# Shaping a nanobody against a DUF2272 protein

The target is a DUF2272 domain-containing protein from Alphaproteobacteria: MPHTERARLARPSRSRQGSASFAGSCPHLSLTPRRMPCSCAQMNEIAARLVAVATREWESFRRTTRRIDDSWHLGANLDEPPFTQRIGDYWDAVGRPTWDGLTPEPWSAAFISWCFTEAGAGDAFWGDETHSVYVDRIRRHDGMSERLTLHDPALIAPRVGDLIWNSRGENDPPASYANALAQLDAGRFFDSHVDVVVAVEGGVCSSIGGNVWFQKVGGSVTRSDWRLDGEGRLADDRKVWIGVIRNEL

The starting binder is a nanobody: QVQLVESGGGLVQAGGSLRLSCAASGSIDNIFLTGWYRQAPGKERELVAAIRSGGATKYADSVKGRFTISRDNAKNTVYLQMNSLKPEDTAVYYCNFVVPLGDDPYGRLERYWGKGTPVTVSS

The site consists largely of target loops and strands. Initially, the binder's CDR1 touches target P104, W213 and K216, CDR2 lies by L78, D79 and L102, and CDR3 reaches P104, R168, E170 and W213. Numbering is sequential along each chain, not an antibody scheme.

All structures and binding effects here are computed, and only experiments could confirm them. Each mutant carries one binder mutation and is compared with the reference, the best design so far.

## The CDR2 and CDR3 loops

If only gains in binding are worth paying for, does A56G qualify? It doesn't; predicted binding goes down. Binder A56 rests against target D79, whereas the mutant has no reliable pose. Glycine may sacrifice that contact and loosen CDR2.

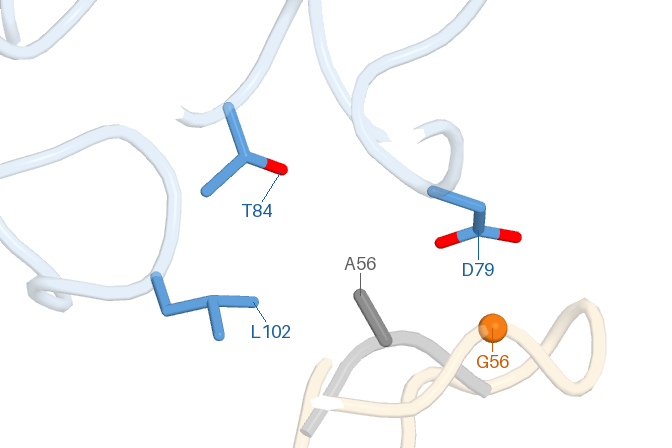
A56G near target D79, T84 and L102, with the old side chain gray, the new one orange and target residues blue. Throughout, dashed lines are the polar contacts of just the one model drawn; the text goes by what most predictions agree on, which may be fewer bonds.

How does G107R alter the interaction? It is predicted to diminish it. Binder G107 has no lasting target contact, yet with arginine the complex cannot be modelled confidently. CDR3 may need glycine's small size or backbone freedom here.

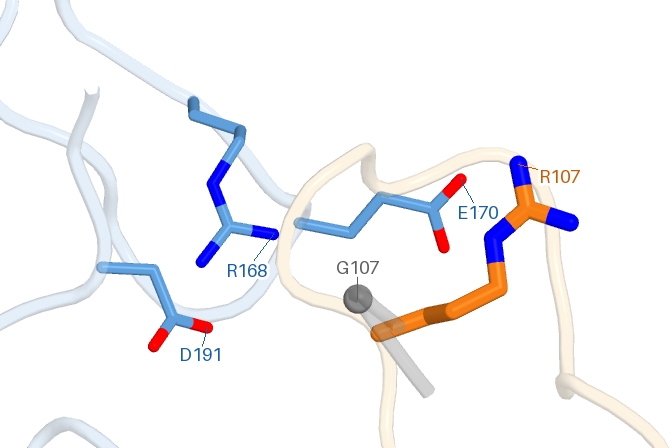
G107R laid onto the earlier design's pose, with target R168, E170 and D191.

Does the P105E mutant bind more tightly than the reference? Yes, it is predicted to. Binder P105 simply leans on target W213. Glutamate forms salt bridges with target R66 and K239, plus a backbone-to-backbone hydrogen bond with W213. The acid suits those basic partners, and removing proline frees a backbone NH, which probably helps too. Binder Y106 gains a hydrogen bond to target N166, while binder D104 loses its salt bridge to R168. This mutant becomes the reference.

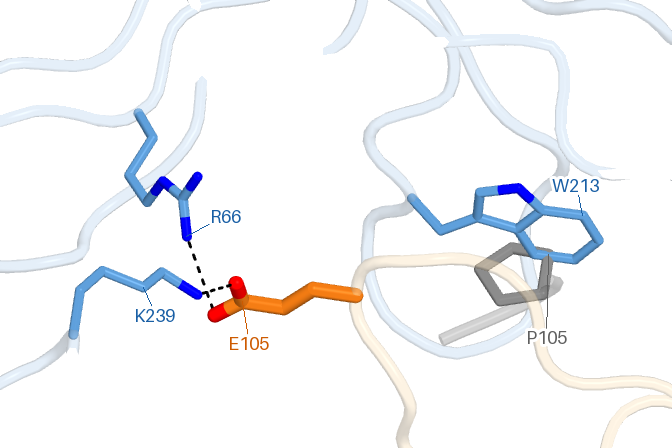
P105E with target R66, W213 and K239, the old binder laid onto the new pose.

Which direction does binding move with G107Y? Sharply downward, in the prediction. Glycine only grazes target W213, while tyrosine lies against W213, Q215 and K216 and hydrogen-bonds to the Q215 backbone. However, binder Y106 loses its bond to target N166, suggesting that the added contacts come at the cost of loop shape.

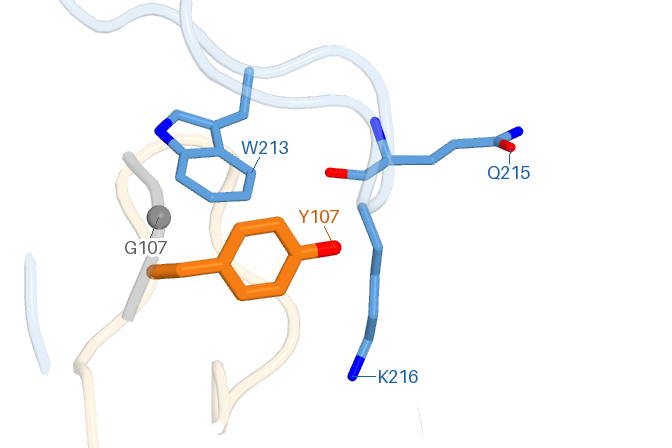
G107Y with target W213, Q215 and K216.

## CDR1 and the middle of CDR3

Before ordering F32I, should we expect better or worse binding? Worse; predicted binding drops. Binder F32 spans target L78, P104 and W213, but isoleucine keeps only W213. The branched side chain seems too small to cover this nonpolar surface.

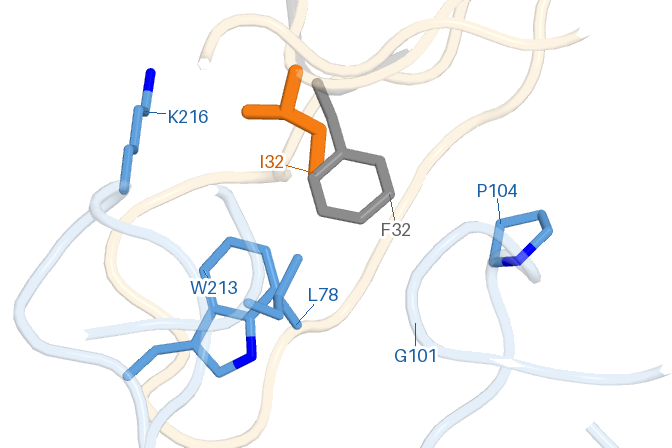
F32I with target L78, P104 and W213.

On a budget reserved for improvements, does Y106L qualify? It doesn't; predicted binding falls steeply. In the reference, binder Y106 hydrogen-bonds to target N166 and K239 and sits against R168 and H193. The mutant yields no dependable pose, plausibly because leucine offers neither a flat ring nor a polar tip.

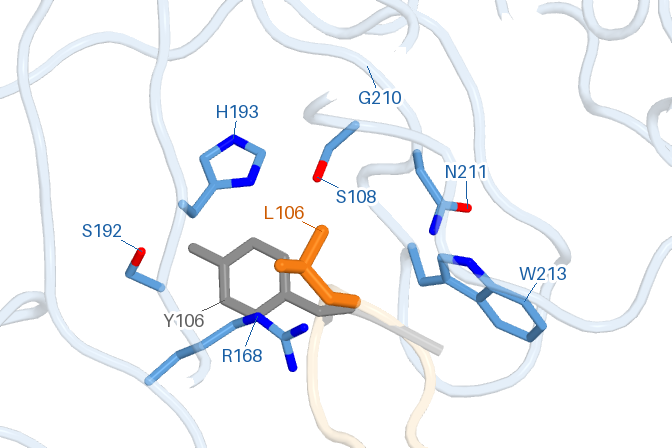
Y106L with target R168, H193, N211 and W213.

What does R108N do to the interaction? It leaves the predicted interaction essentially unaltered. Binder R108 forms a salt bridge with target E170, and asparagine makes no persistent contact. Binder D104 regains its bridge to target R168, which may compensate. The reference keeps R108.

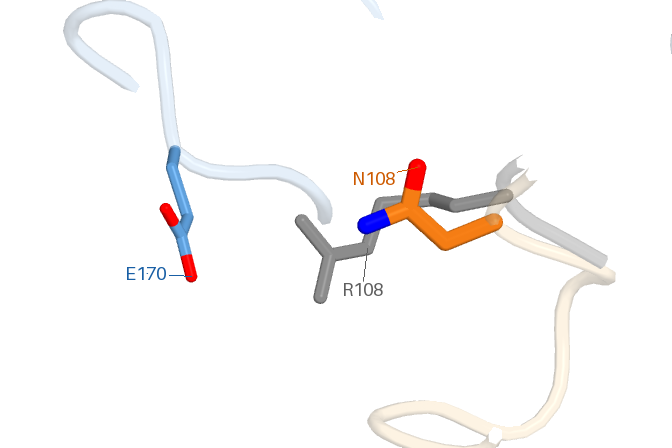
R108N with target E170.

Is the L33R mutant a tighter binder than the reference? No; predicted binding is weaker. Binder L33 touches target L102 and P104, whereas arginine retains only L102, and the salt bridge from binder R108 to target E170 disappears. A charge is probably ill suited to this nonpolar spot.

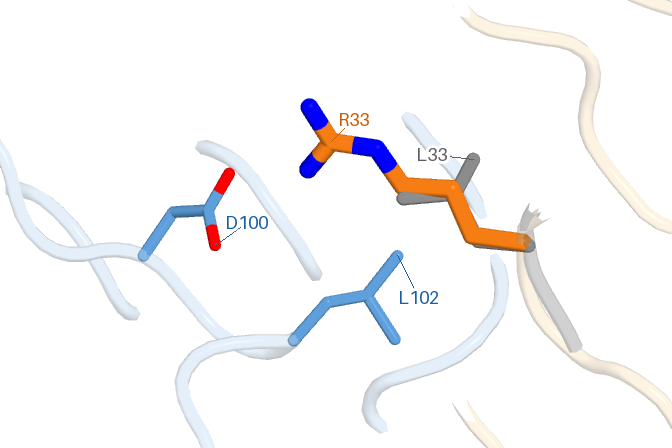
L33R with target D100 and L102, the old binder laid onto the new pose.

Which way does G102R move binding? Downward, by computation. Glycine and arginine both just brush target K216, so the contacts do not explain the loss. Repulsion from that lysine or reduced loop flexibility are possibilities.

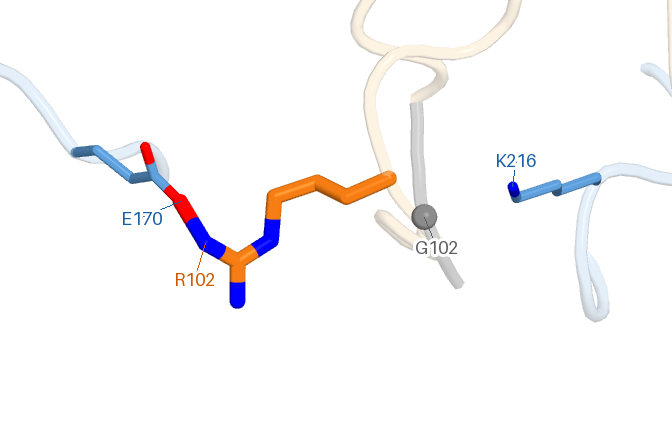
G102R with target E170 and K216.

## CDR3 from position 106 to 111

Would an order for Y106F buy a better or a worse binder? Worse; modelled binding drops. Phenylalanine still lies against target R168 and H193 and touches K239, but the hydrogen bonds to N166 and K239 are gone. Since the mutation removes only the hydroxyl, those bonds likely matter.

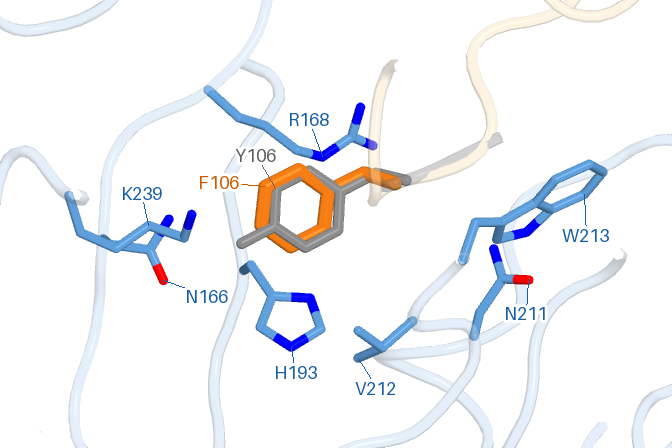
Y106F with target N166, R168, H193 and K239.

With funds only for stronger binders, does Y106R qualify? It doesn't; predicted binding goes far down, and no trustworthy pose emerges. Arginine would put a positive charge where tyrosine meets target R168 and K239, so repulsion may compound the loss of the ring.

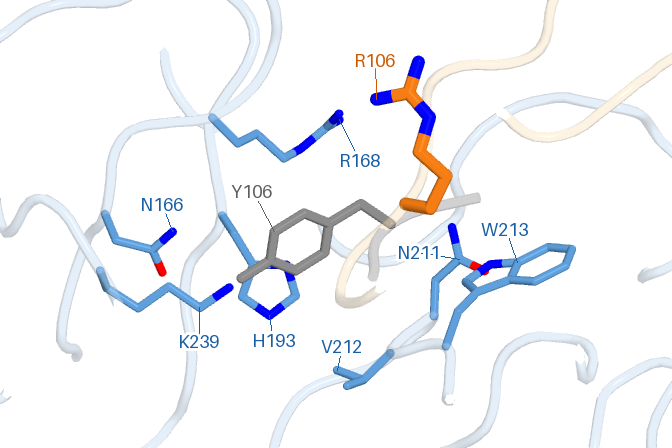
Y106R with target N166, R168, H193 and K239.

How does R111H change the interaction? The predicted interaction is enhanced. Binder R111 hardly reaches target P104, while histidine settles against it. A compact ring plausibly fits proline's surface better than a long, charged chain. The backbone of binder Y106 also gains a hydrogen bond to target N211. R111H joins P105E in the reference.

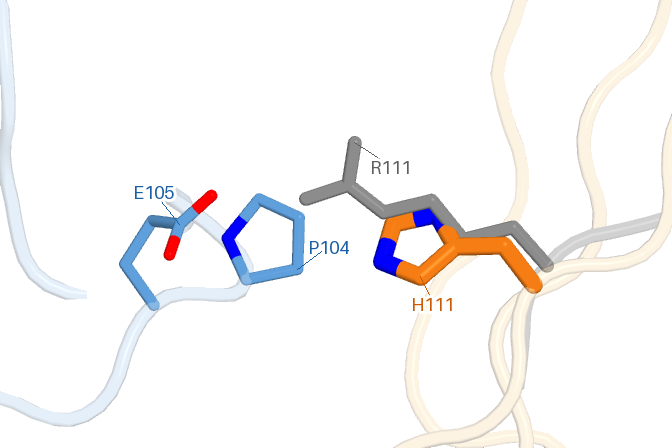
R111H with target P104 and E105.

Does the Y106N mutant hold the target more tightly than the reference? No; binding is predicted to be weaker. Asparagine hydrogen-bonds to target S108 and N211 and touches P106 and R168, but gives up tyrosine's contacts with N166, H193 and K239. Binder E105 picks up contacts with those residues yet loses its backbone bond to target W213. The rearranged network apparently cannot replace tyrosine's combination of ring and hydroxyl.

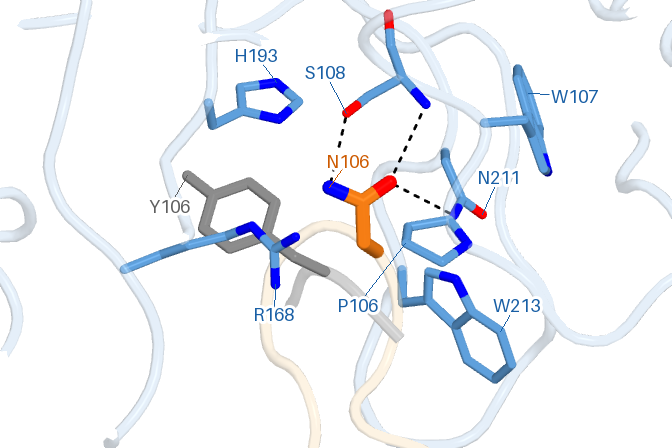
Y106N with target P106, S108, R168 and N211.

## The target's L78–D79 patch and the CDR3 backbone

In which direction does R52L take binding? Upward, according to the prediction. Binder R52 touches target D79 and L102 and forms a salt bridge with D79. Leucine gives up the bridge but nestles among L78, D79, T84 and L102, suggesting that nonpolar fit counts for more here than charge pairing. The gain comes even though binder Y106 loses its backbone bond to target N211 and binder D103 approaches the like-charged target E170. R52L is carried into the reference.

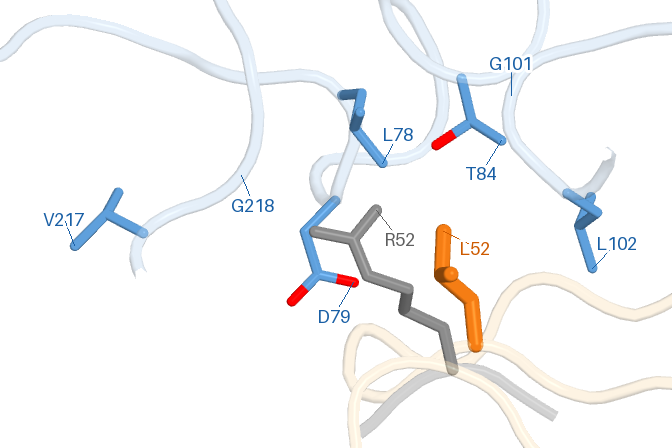
R52L with target L78, D79, T84 and L102.

If we order F32R, is it likely to bind better or worse? Much worse; predicted binding plunges. Binder F32 now contacts target L78, D79 and W213. Arginine makes a salt bridge with D79 but abandons the other two. Binder L52 also loses target L78, and binder G54 loses its backbone bond to D79. As with isoleucine, broad aromatic coverage seems hard to replace.

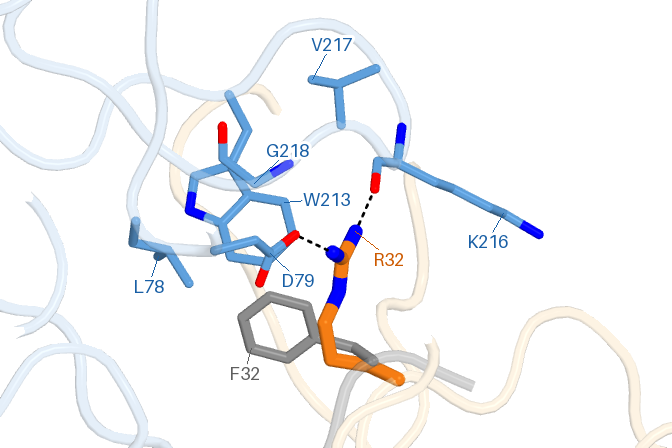
F32R with target L78, D79 and W213.

If the budget covers only gains, does G107S qualify? It doesn't; predicted binding declines sharply. The pose shifts, and where glycine skims target W213, serine lightly touches R168, G169, E170 and D191. Binder E105 loses its salt bridge to target R66 and its backbone bond to W213, with binder D104 taking over both. That even serine does this suggests the loop depends on glycine's backbone freedom.

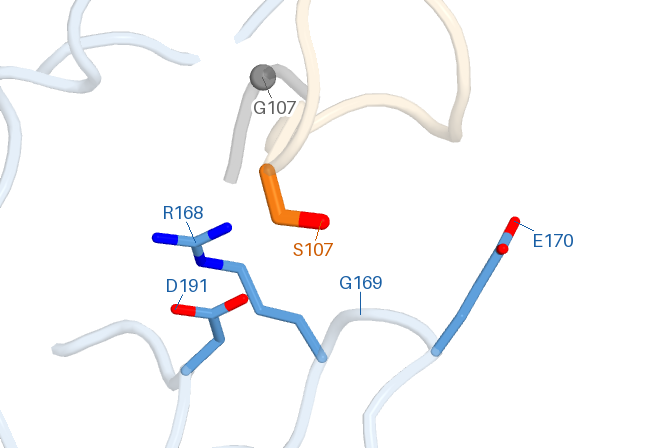
G107S with target R168, G169, E170 and D191, the old binder laid onto the new pose.

## What this target wants from a binder

The best design combines P105E, R111H and R52L. It is predicted to bind far better than the start, with a confidently modelled interface: QVQLVESGGGLVQAGGSLRLSCAASGSIDNIFLTGWYRQAPGKERELVAAILSGGATKYADSVKGRFTISRDNAKNTVYLQMNSLKPEDTAVYYCNFVVPLGDDEYGRLEHYWGKGTPVTVSS

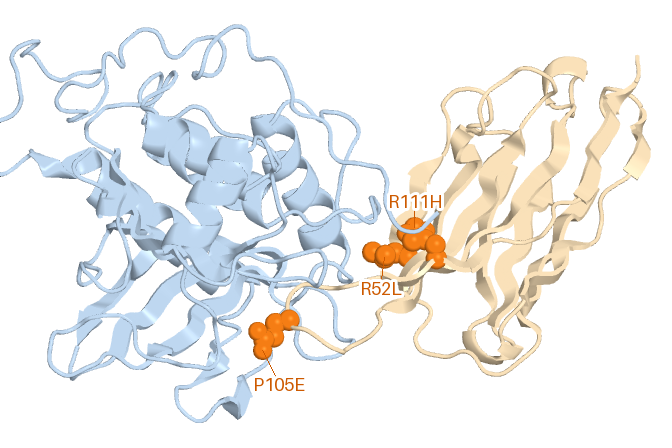
The whole final complex, with the target pale blue, the binder pale orange and side chains that differ from the start as orange spheres.

In the binder's CDR3, the predictions favor glutamate at 105, paired with target R66 and K239, and tyrosine at 106, with its ring against R168 and H193 and its hydrogen bonds to N166 and K239. They favor glycine at 107 and, over arginine, glycine at 102 and histidine at 111. The salt bridge from binder R108 appears dispensable.

In CDR1 and CDR2, they favor nonpolar side chains: an aromatic F32 across target L78 and W213, L33 against L102 and P104, L52 among L78, T84 and L102, and alanine over glycine at 56.

The predictions argue against replacing binder Y106 or G107, and against arginine on these nonpolar patches, even where it can pair with target D79. An added contact or salt bridge is expected to help only if it outweighs the packing and loop geometry it displaces.